# Nanobody design against a pyridoxamine 5'-phosphate oxidase-related protein

The target was a pyridoxamine 5'-phosphate oxidase-related FMN-binding protein from Actinomycetes.

Target sequence: MRIDQITEILDRPLSQEMLARDLCRLAYVAKDGTPRNIPIAFAWNGKEAVMCTSKNAPKLASLRQNPAVAITIDTEVHPPKILLVRGTVELDEVEGIPEEYLEMNGSYEMTAEQRVEWEAEIRSLYDGMVRIVMTPTWAKLIDFETTLPSAVEELVQQRAERRRQNGDSVRSDEPGTSTS

Starting nanobody, numbered sequentially like the target and not by an antibody scheme: DVQLVESGGGLVNPGGSLRLSCAASGRSLAGFDAGWFRQAPGKEREFVVAISNHGVTYDAVSLEGRFTISRDNAKNTVYLQINSLRPEDTAVYYCASGTIEFDDADPVEIKEAYWGQGTLVTVSS

All structures and outcomes here were computed by structure prediction, and no binding was measured.

## CDR3 and target R36, L125 and Y126

Trial 1 made the substitution E112I in the binder's CDR3, and the variant ranked far higher than the starting design. The glutamate had rested against target L125, whereas the isoleucine kept no consistent contact with the target. Elsewhere, binder E101 gained contact with target T53 and S54, and binder E109 with S54. Since the new side chain added no contact of its own, the benefit was probably indirect. Removing a charge from beside a hydrophobic leucine may have helped, or the branched isoleucine may have favored a better loop shape. This variant became the working design.

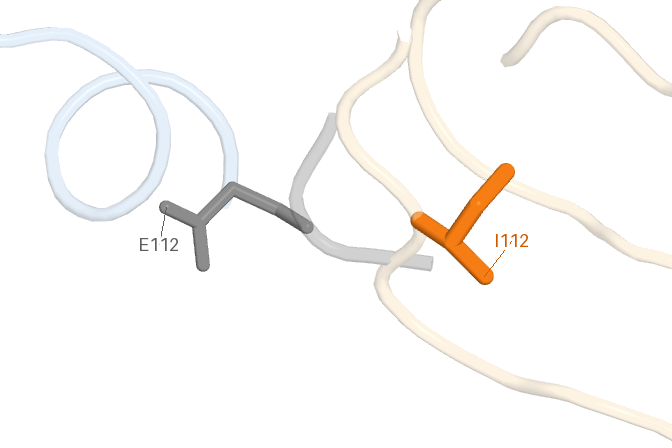
Binder E112I with the old binder laid onto the new pose, the old side chain in gray and the new one in orange; target residues, blue in the close-ups, are too distant to be drawn here. Throughout, dashed lines are the polar contacts of just the one model drawn; only those that persist from model to model count as bonds in the text.

In trial 2, T99L in CDR3 ranked about level with the working design. The threonine had touched target Y126 and hydrogen-bonded to it. Leucine, which has no hydroxyl, gave up that bond but lay against target I122, L125 and Y126. Binder E101 picked up hydrogen bonds to Y126 and the backbone of target S54, and binder A113 reached L125, while binder V108 lost contact with target P58. The gains and losses appeared to cancel, and T99 was retained.

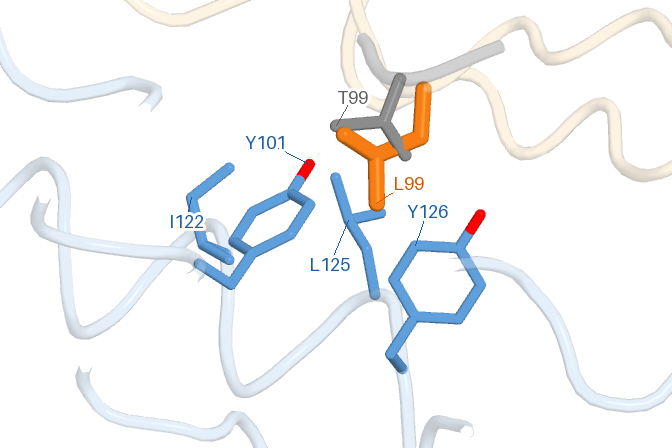
Binder T99L with target Y101, I122, L125 and Y126.

Trial 3 combined three CDR3 substitutions, D104E, D106G and A113L, which together outperformed the working design in silico. Binder D104 had only grazed target R36 and I38, but glutamate, longer by one methylene, lay against R36 and formed a salt bridge with it. Leucine at 113 met target L125, a hydrophobic partner the alanine had not steadily reached. Position 106 stayed clear of the target before and after. Binder E101 gained a hydrogen bond to the backbone of target S54 while losing its packing there, and binder D103 lost its contacts with target K59.

Both the salt bridge and the leucine pairing were plausible sources of the improvement, but no substitution was tested alone. All three joined E112I in the working design.

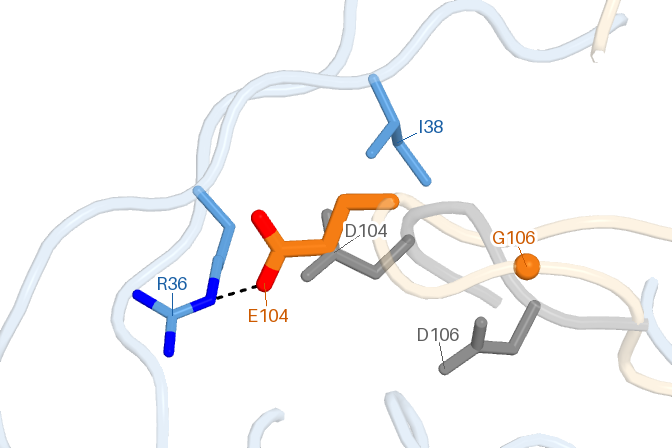
Binder D104E and D106G with target R36 and I38.

## The edges of CDR1 and CDR2

Trial 4 introduced A30I in CDR1 and left the ranking essentially unchanged. The alanine had brushed target S107, E109, M110 and W118, and the isoleucine settled against M110. A larger hydrophobic side chain suited the methionine chemically, yet brought no net benefit. Binder E109, in CDR3, also lost its hydrogen bond to target N56. The alanine stayed.

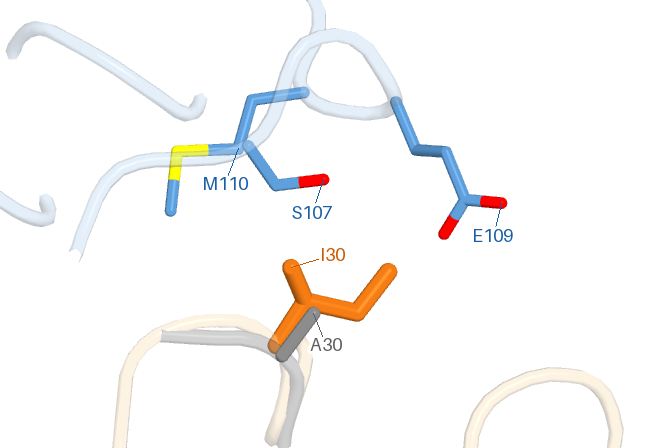
Binder A30I with target S107, E109 and M110.

Y58A in CDR2, trial 5, neither outperformed nor underperformed the working design. In that design the tyrosine made only glancing contact with target P39, and the alanine made no lasting contact at all. Aromatic rings often stack well on proline, but this one apparently contributed little, since it could be removed without evident cost. The substitution was not adopted.

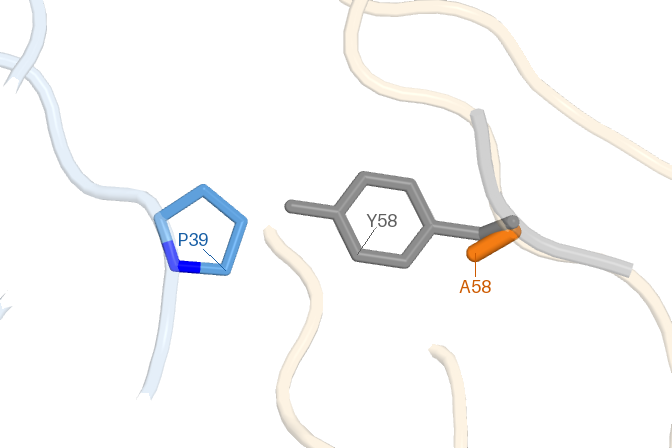
Binder Y58A with target P39.

## The middle of CDR3

For trial 6, A105D gave a variant that ranked about the same as the working design. Neither alanine nor aspartate engaged the target, so the added charge probably sat in solvent. The hydrogen bond from binder E109 to target N56 disappeared again, with little apparent consequence. The working design kept A105.

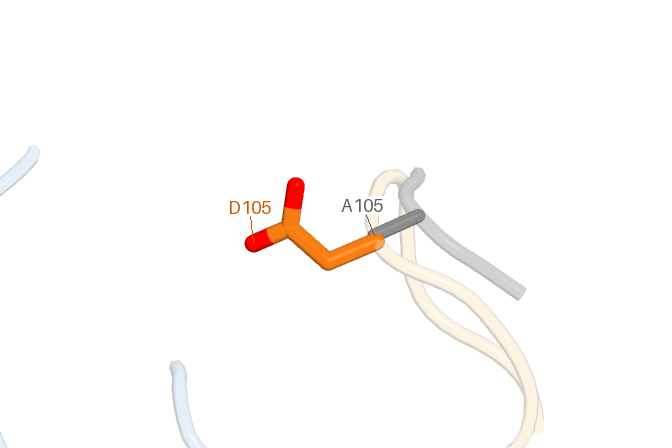
Binder A105D, with no target residue near enough to be drawn.

Trial 7 made P107G, which underperformed in silico by a wide margin. Neither the proline nor the glycine had a steady contact with the target. The losses appeared at binder E101, which gave up its packing against target T53, its hydrogen bond to the S54 backbone and its salt bridge with K59. Proline restricts the backbone, whereas glycine frees it, especially next to the glycine already at 106. A reasonable inference was that P107 held CDR3 in a shape that presented E101 to the target. The proline was kept.

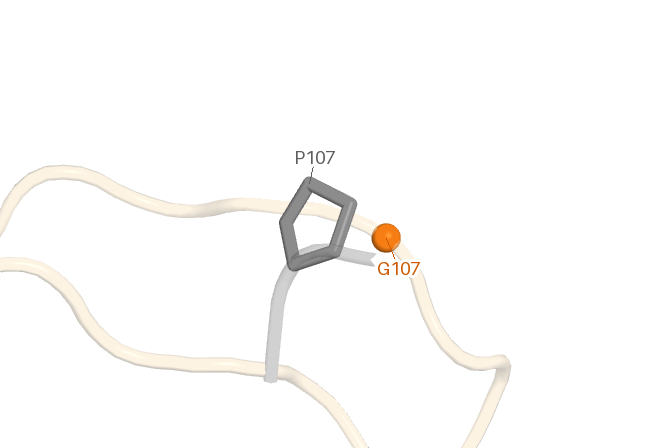
Binder P107G with the old binder laid onto the new pose and no target residue near enough to be drawn.

## CDR1 and the surface around target W118

With S28T in CDR1, trial 8 ranked on a par with the working design. The serine had not engaged the target, while the threonine, with its extra methyl group, touched target Q114. Binder N73 in the framework gained packing and a hydrogen bond with target E109, and binder E101 gained a hydrogen bond to target S54. These additional contacts did not translate into a better prediction, and S28 remained.

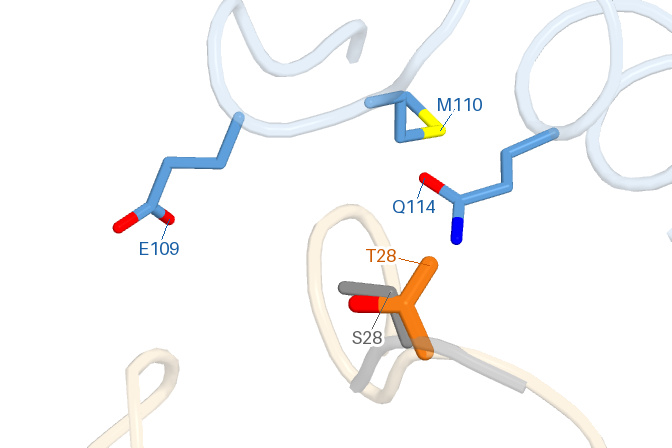
Binder S28T with target E109, M110 and Q114.

Trial 9 brought together G31I in CDR1 with V108L and L113I in CDR3, and the combination ranked lower. Binder I31 preserved the glycine's backbone hydrogen bond to target W118 and added side-chain contact with target Y108, M110 and W118. Binder L108 still lay against target A57 and P58, and binder I113 against L125. Binder N53 and E101 gained hydrogen bonds to target N105 and S54, respectively.

However, binder F32 lost contact with target I122, and the bond from binder E109 to target N56 was absent. Extra bulk at 31 may have shifted the neighboring phenylalanine, though either CDR3 substitution could also have been responsible. None was carried forward.

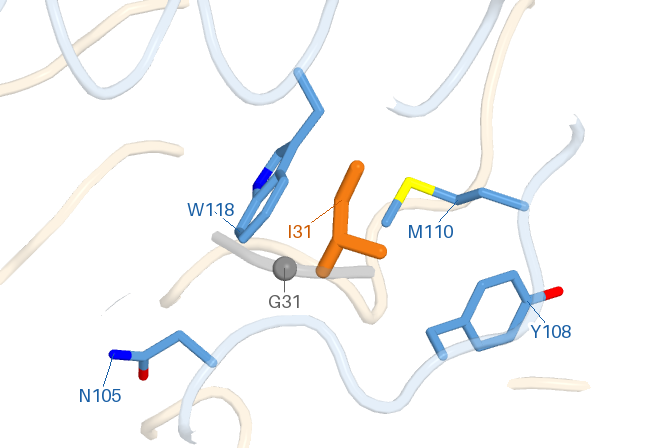
Binder G31I with target N105, Y108, M110 and W118.

In trial 10, F32E in CDR1 with V56S and Y58N in CDR2 ranked far lower. The variant could not be placed reliably on the target, so only the former contacts could be interpreted. Binder F32 had covered target W118, E121 and I122, and binder V56 had sat against target L23 and P39. Polar replacements would suit those largely hydrophobic surfaces poorly, and a glutamate at 32 would also face the like charge of E121. Y58N seemed the least likely cause, because alanine had been tolerated there. The working design was left as it was.

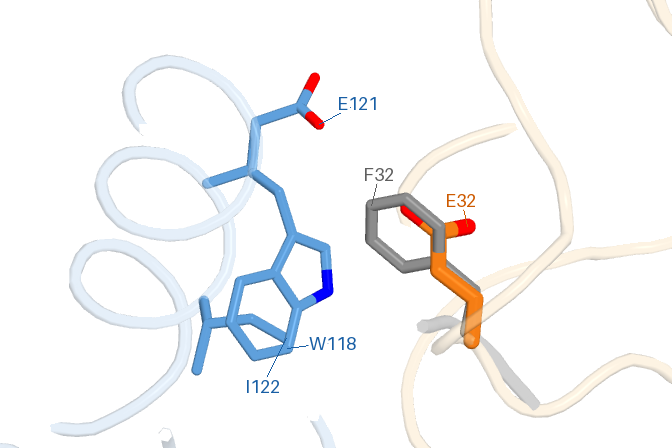
Binder F32E with target W118, E121 and I122, the variant laid onto the earlier design's pose.

## CDR3 along target T53 to K59

Trial 11 shortened a CDR3 side chain with E109D, and the ranking barely moved. The binder's glutamate had touched target S54 and hydrogen-bonded to target N56, while the aspartate kept only the S54 contact. As in trials 4 and 6, the N56 bond appeared dispensable. The glutamate was retained.

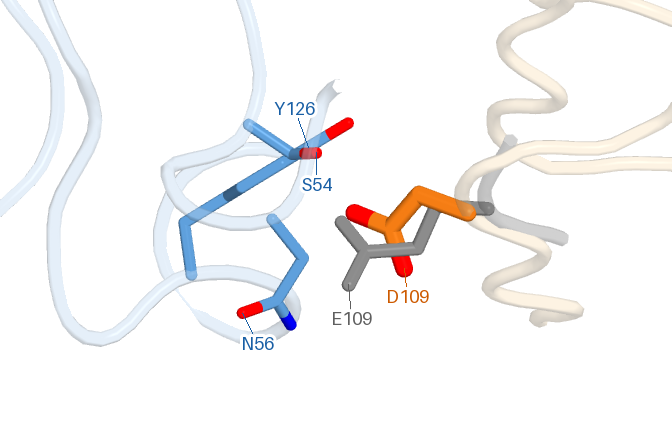
Binder E109D with target S54, N56 and Y126.

Trial 12 combined F32I in CDR1 with E101D and L113Q in CDR3, and it heavily underperformed the working design in silico. Binder I32 still touched target W118 but missed E121 and I122, which the broader phenyl ring had reached. Binder D101 hydrogen-bonded to target T53 and S54, yet lacked the salt bridge to K59, presumably because aspartate was too short. Binder Q113 contacted target E121 and L125, putting a polar amide where leucine had been.

New hydrogen bonds from binder N53 to target N105, and from binder D103 to target Y28 and the K59 backbone, did not compensate, and the N56 bond was lost again. The decline could not be assigned to one substitution, and all three were dropped.

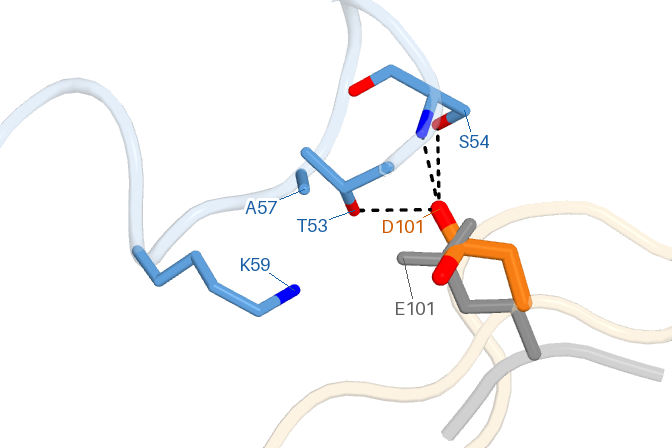
Binder E101D with target T53, S54, A57 and K59.

A30S in CDR1 with D103E and A105G in CDR3, trial 13, ranked much like the working design. Binder S30 only skimmed the target, as alanine had, and position 105 again made no contact. Binder D103 had grazed target P58, whereas the longer glutamate lay along A57, P58 and K59, forming a salt bridge with K59 and a hydrogen bond to its backbone. Binder E101 regained packing against target S54, and the N56 bond was lost. The contacts did not explain the lack of improvement, although K59 already had an acidic partner in binder E101. The set was not kept.

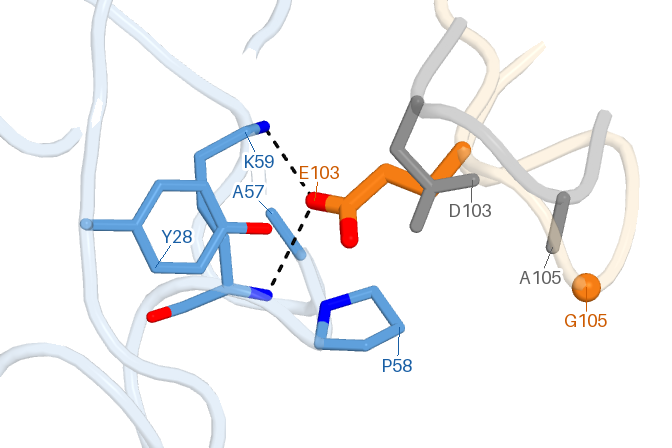
Binder D103E and A105G with target Y28, A57, P58 and K59.

Trial 14 made R27E in CDR1, H54D in CDR2 and E101W in CDR3, and the result ranked far lower. No dependable binding pose emerged. Binder R27 had formed salt bridges with target E117 and E121, so reversing its charge would be expected to cause repulsion. Binder H54 had nestled against target D22, L23 and A41, with hydrogen bonds to D22, N105 and the M104 backbone, and an aspartate there would confront the acidic D22. Tryptophan at 101 put a bulky, neutral ring in place of the acid that paired with target K59. Any of these could have caused the drop, and none was adopted.

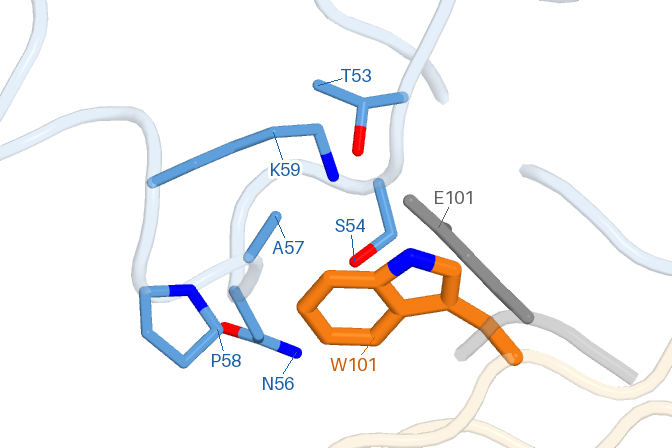
Binder E101W with target T53, S54, N56, A57, P58 and K59, the variant laid onto the earlier design's pose.

## The target surface from W118 to Y126

In trial 15, S28N and F32L in CDR1 with K111F in CDR3 underperformed severely in silico. The prediction did not settle on a trustworthy complex. Binder S28 had made no steady contact, which made it the weakest suspect. Leucine at 32 stayed hydrophobic but lacked the flat ring that had spanned target W118, E121 and I122. Binder K111 had lain along target L125 and Y126 and hydrogen-bonded to the L125 backbone, which a phenylalanine side chain could not do. The effects were not separated, and the working design stood.

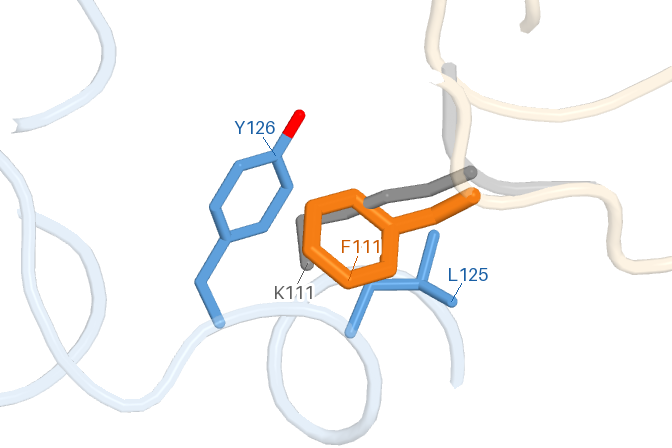
Binder K111F with target L125 and Y126, the variant laid onto the earlier design's pose.

## The resulting design and the target's preferences

The best design overall came from trial 3 and carried E112I, D104E, D106G and A113L. It ranked far higher than the start, and its interface was predicted with confidence.

Final sequence: DVQLVESGGGLVNPGGSLRLSCAASGRSLAGFDAGWFRQAPGKEREFVVAISNHGVTYDAVSLEGRFTISRDNAKNTVYLQINSLRPEDTAVYYCASGTIEFDEAGPVEIKILYWGQGTLVTVSS

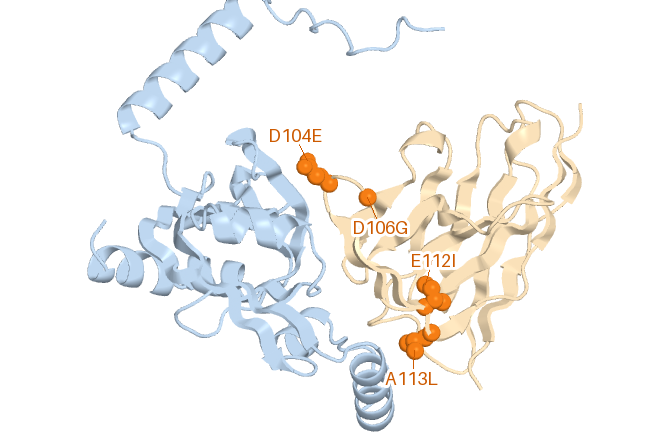
The whole final complex, with the target in pale blue, the binder in pale orange and the side chains that differ from the start as orange spheres.

The predictions favored a binder that covered the target's hydrophobic patches and matched the charges around them. On the target helix, that meant an aromatic F32 over W118 and I122, a positive R27 beside E117 and E121, and Y114 hydrogen-bonded to E121. Binder T99, K111 and L113 surrounded target L125 and Y126 with nonpolar surface and hydrogen bonds. In CDR2, H54 supplied hydrogen bonds near target D22 and N105, and a hydrophobic V56 met L23 and P39. In CDR3, long acidic side chains at 101 and 104 reached target K59 and R36. These preferences were inferred from contacts and mostly from grouped substitutions, so their individual weights remained uncertain.

The clearest single-substitution evidence concerned two binder residues with no steady target contact: the predictions strongly favored isoleucine over glutamate at 112 and proline over glycine at 107. Binder positions 28, 30, 58, 103, 105 and 109 tolerated some change without gain. The predictions argued against loosening CDR3 at P107 and, less directly, against replacing F32, shortening or neutralizing E101, losing the K111 hydrogen bond, or placing acids opposite target D22, E117 and E121.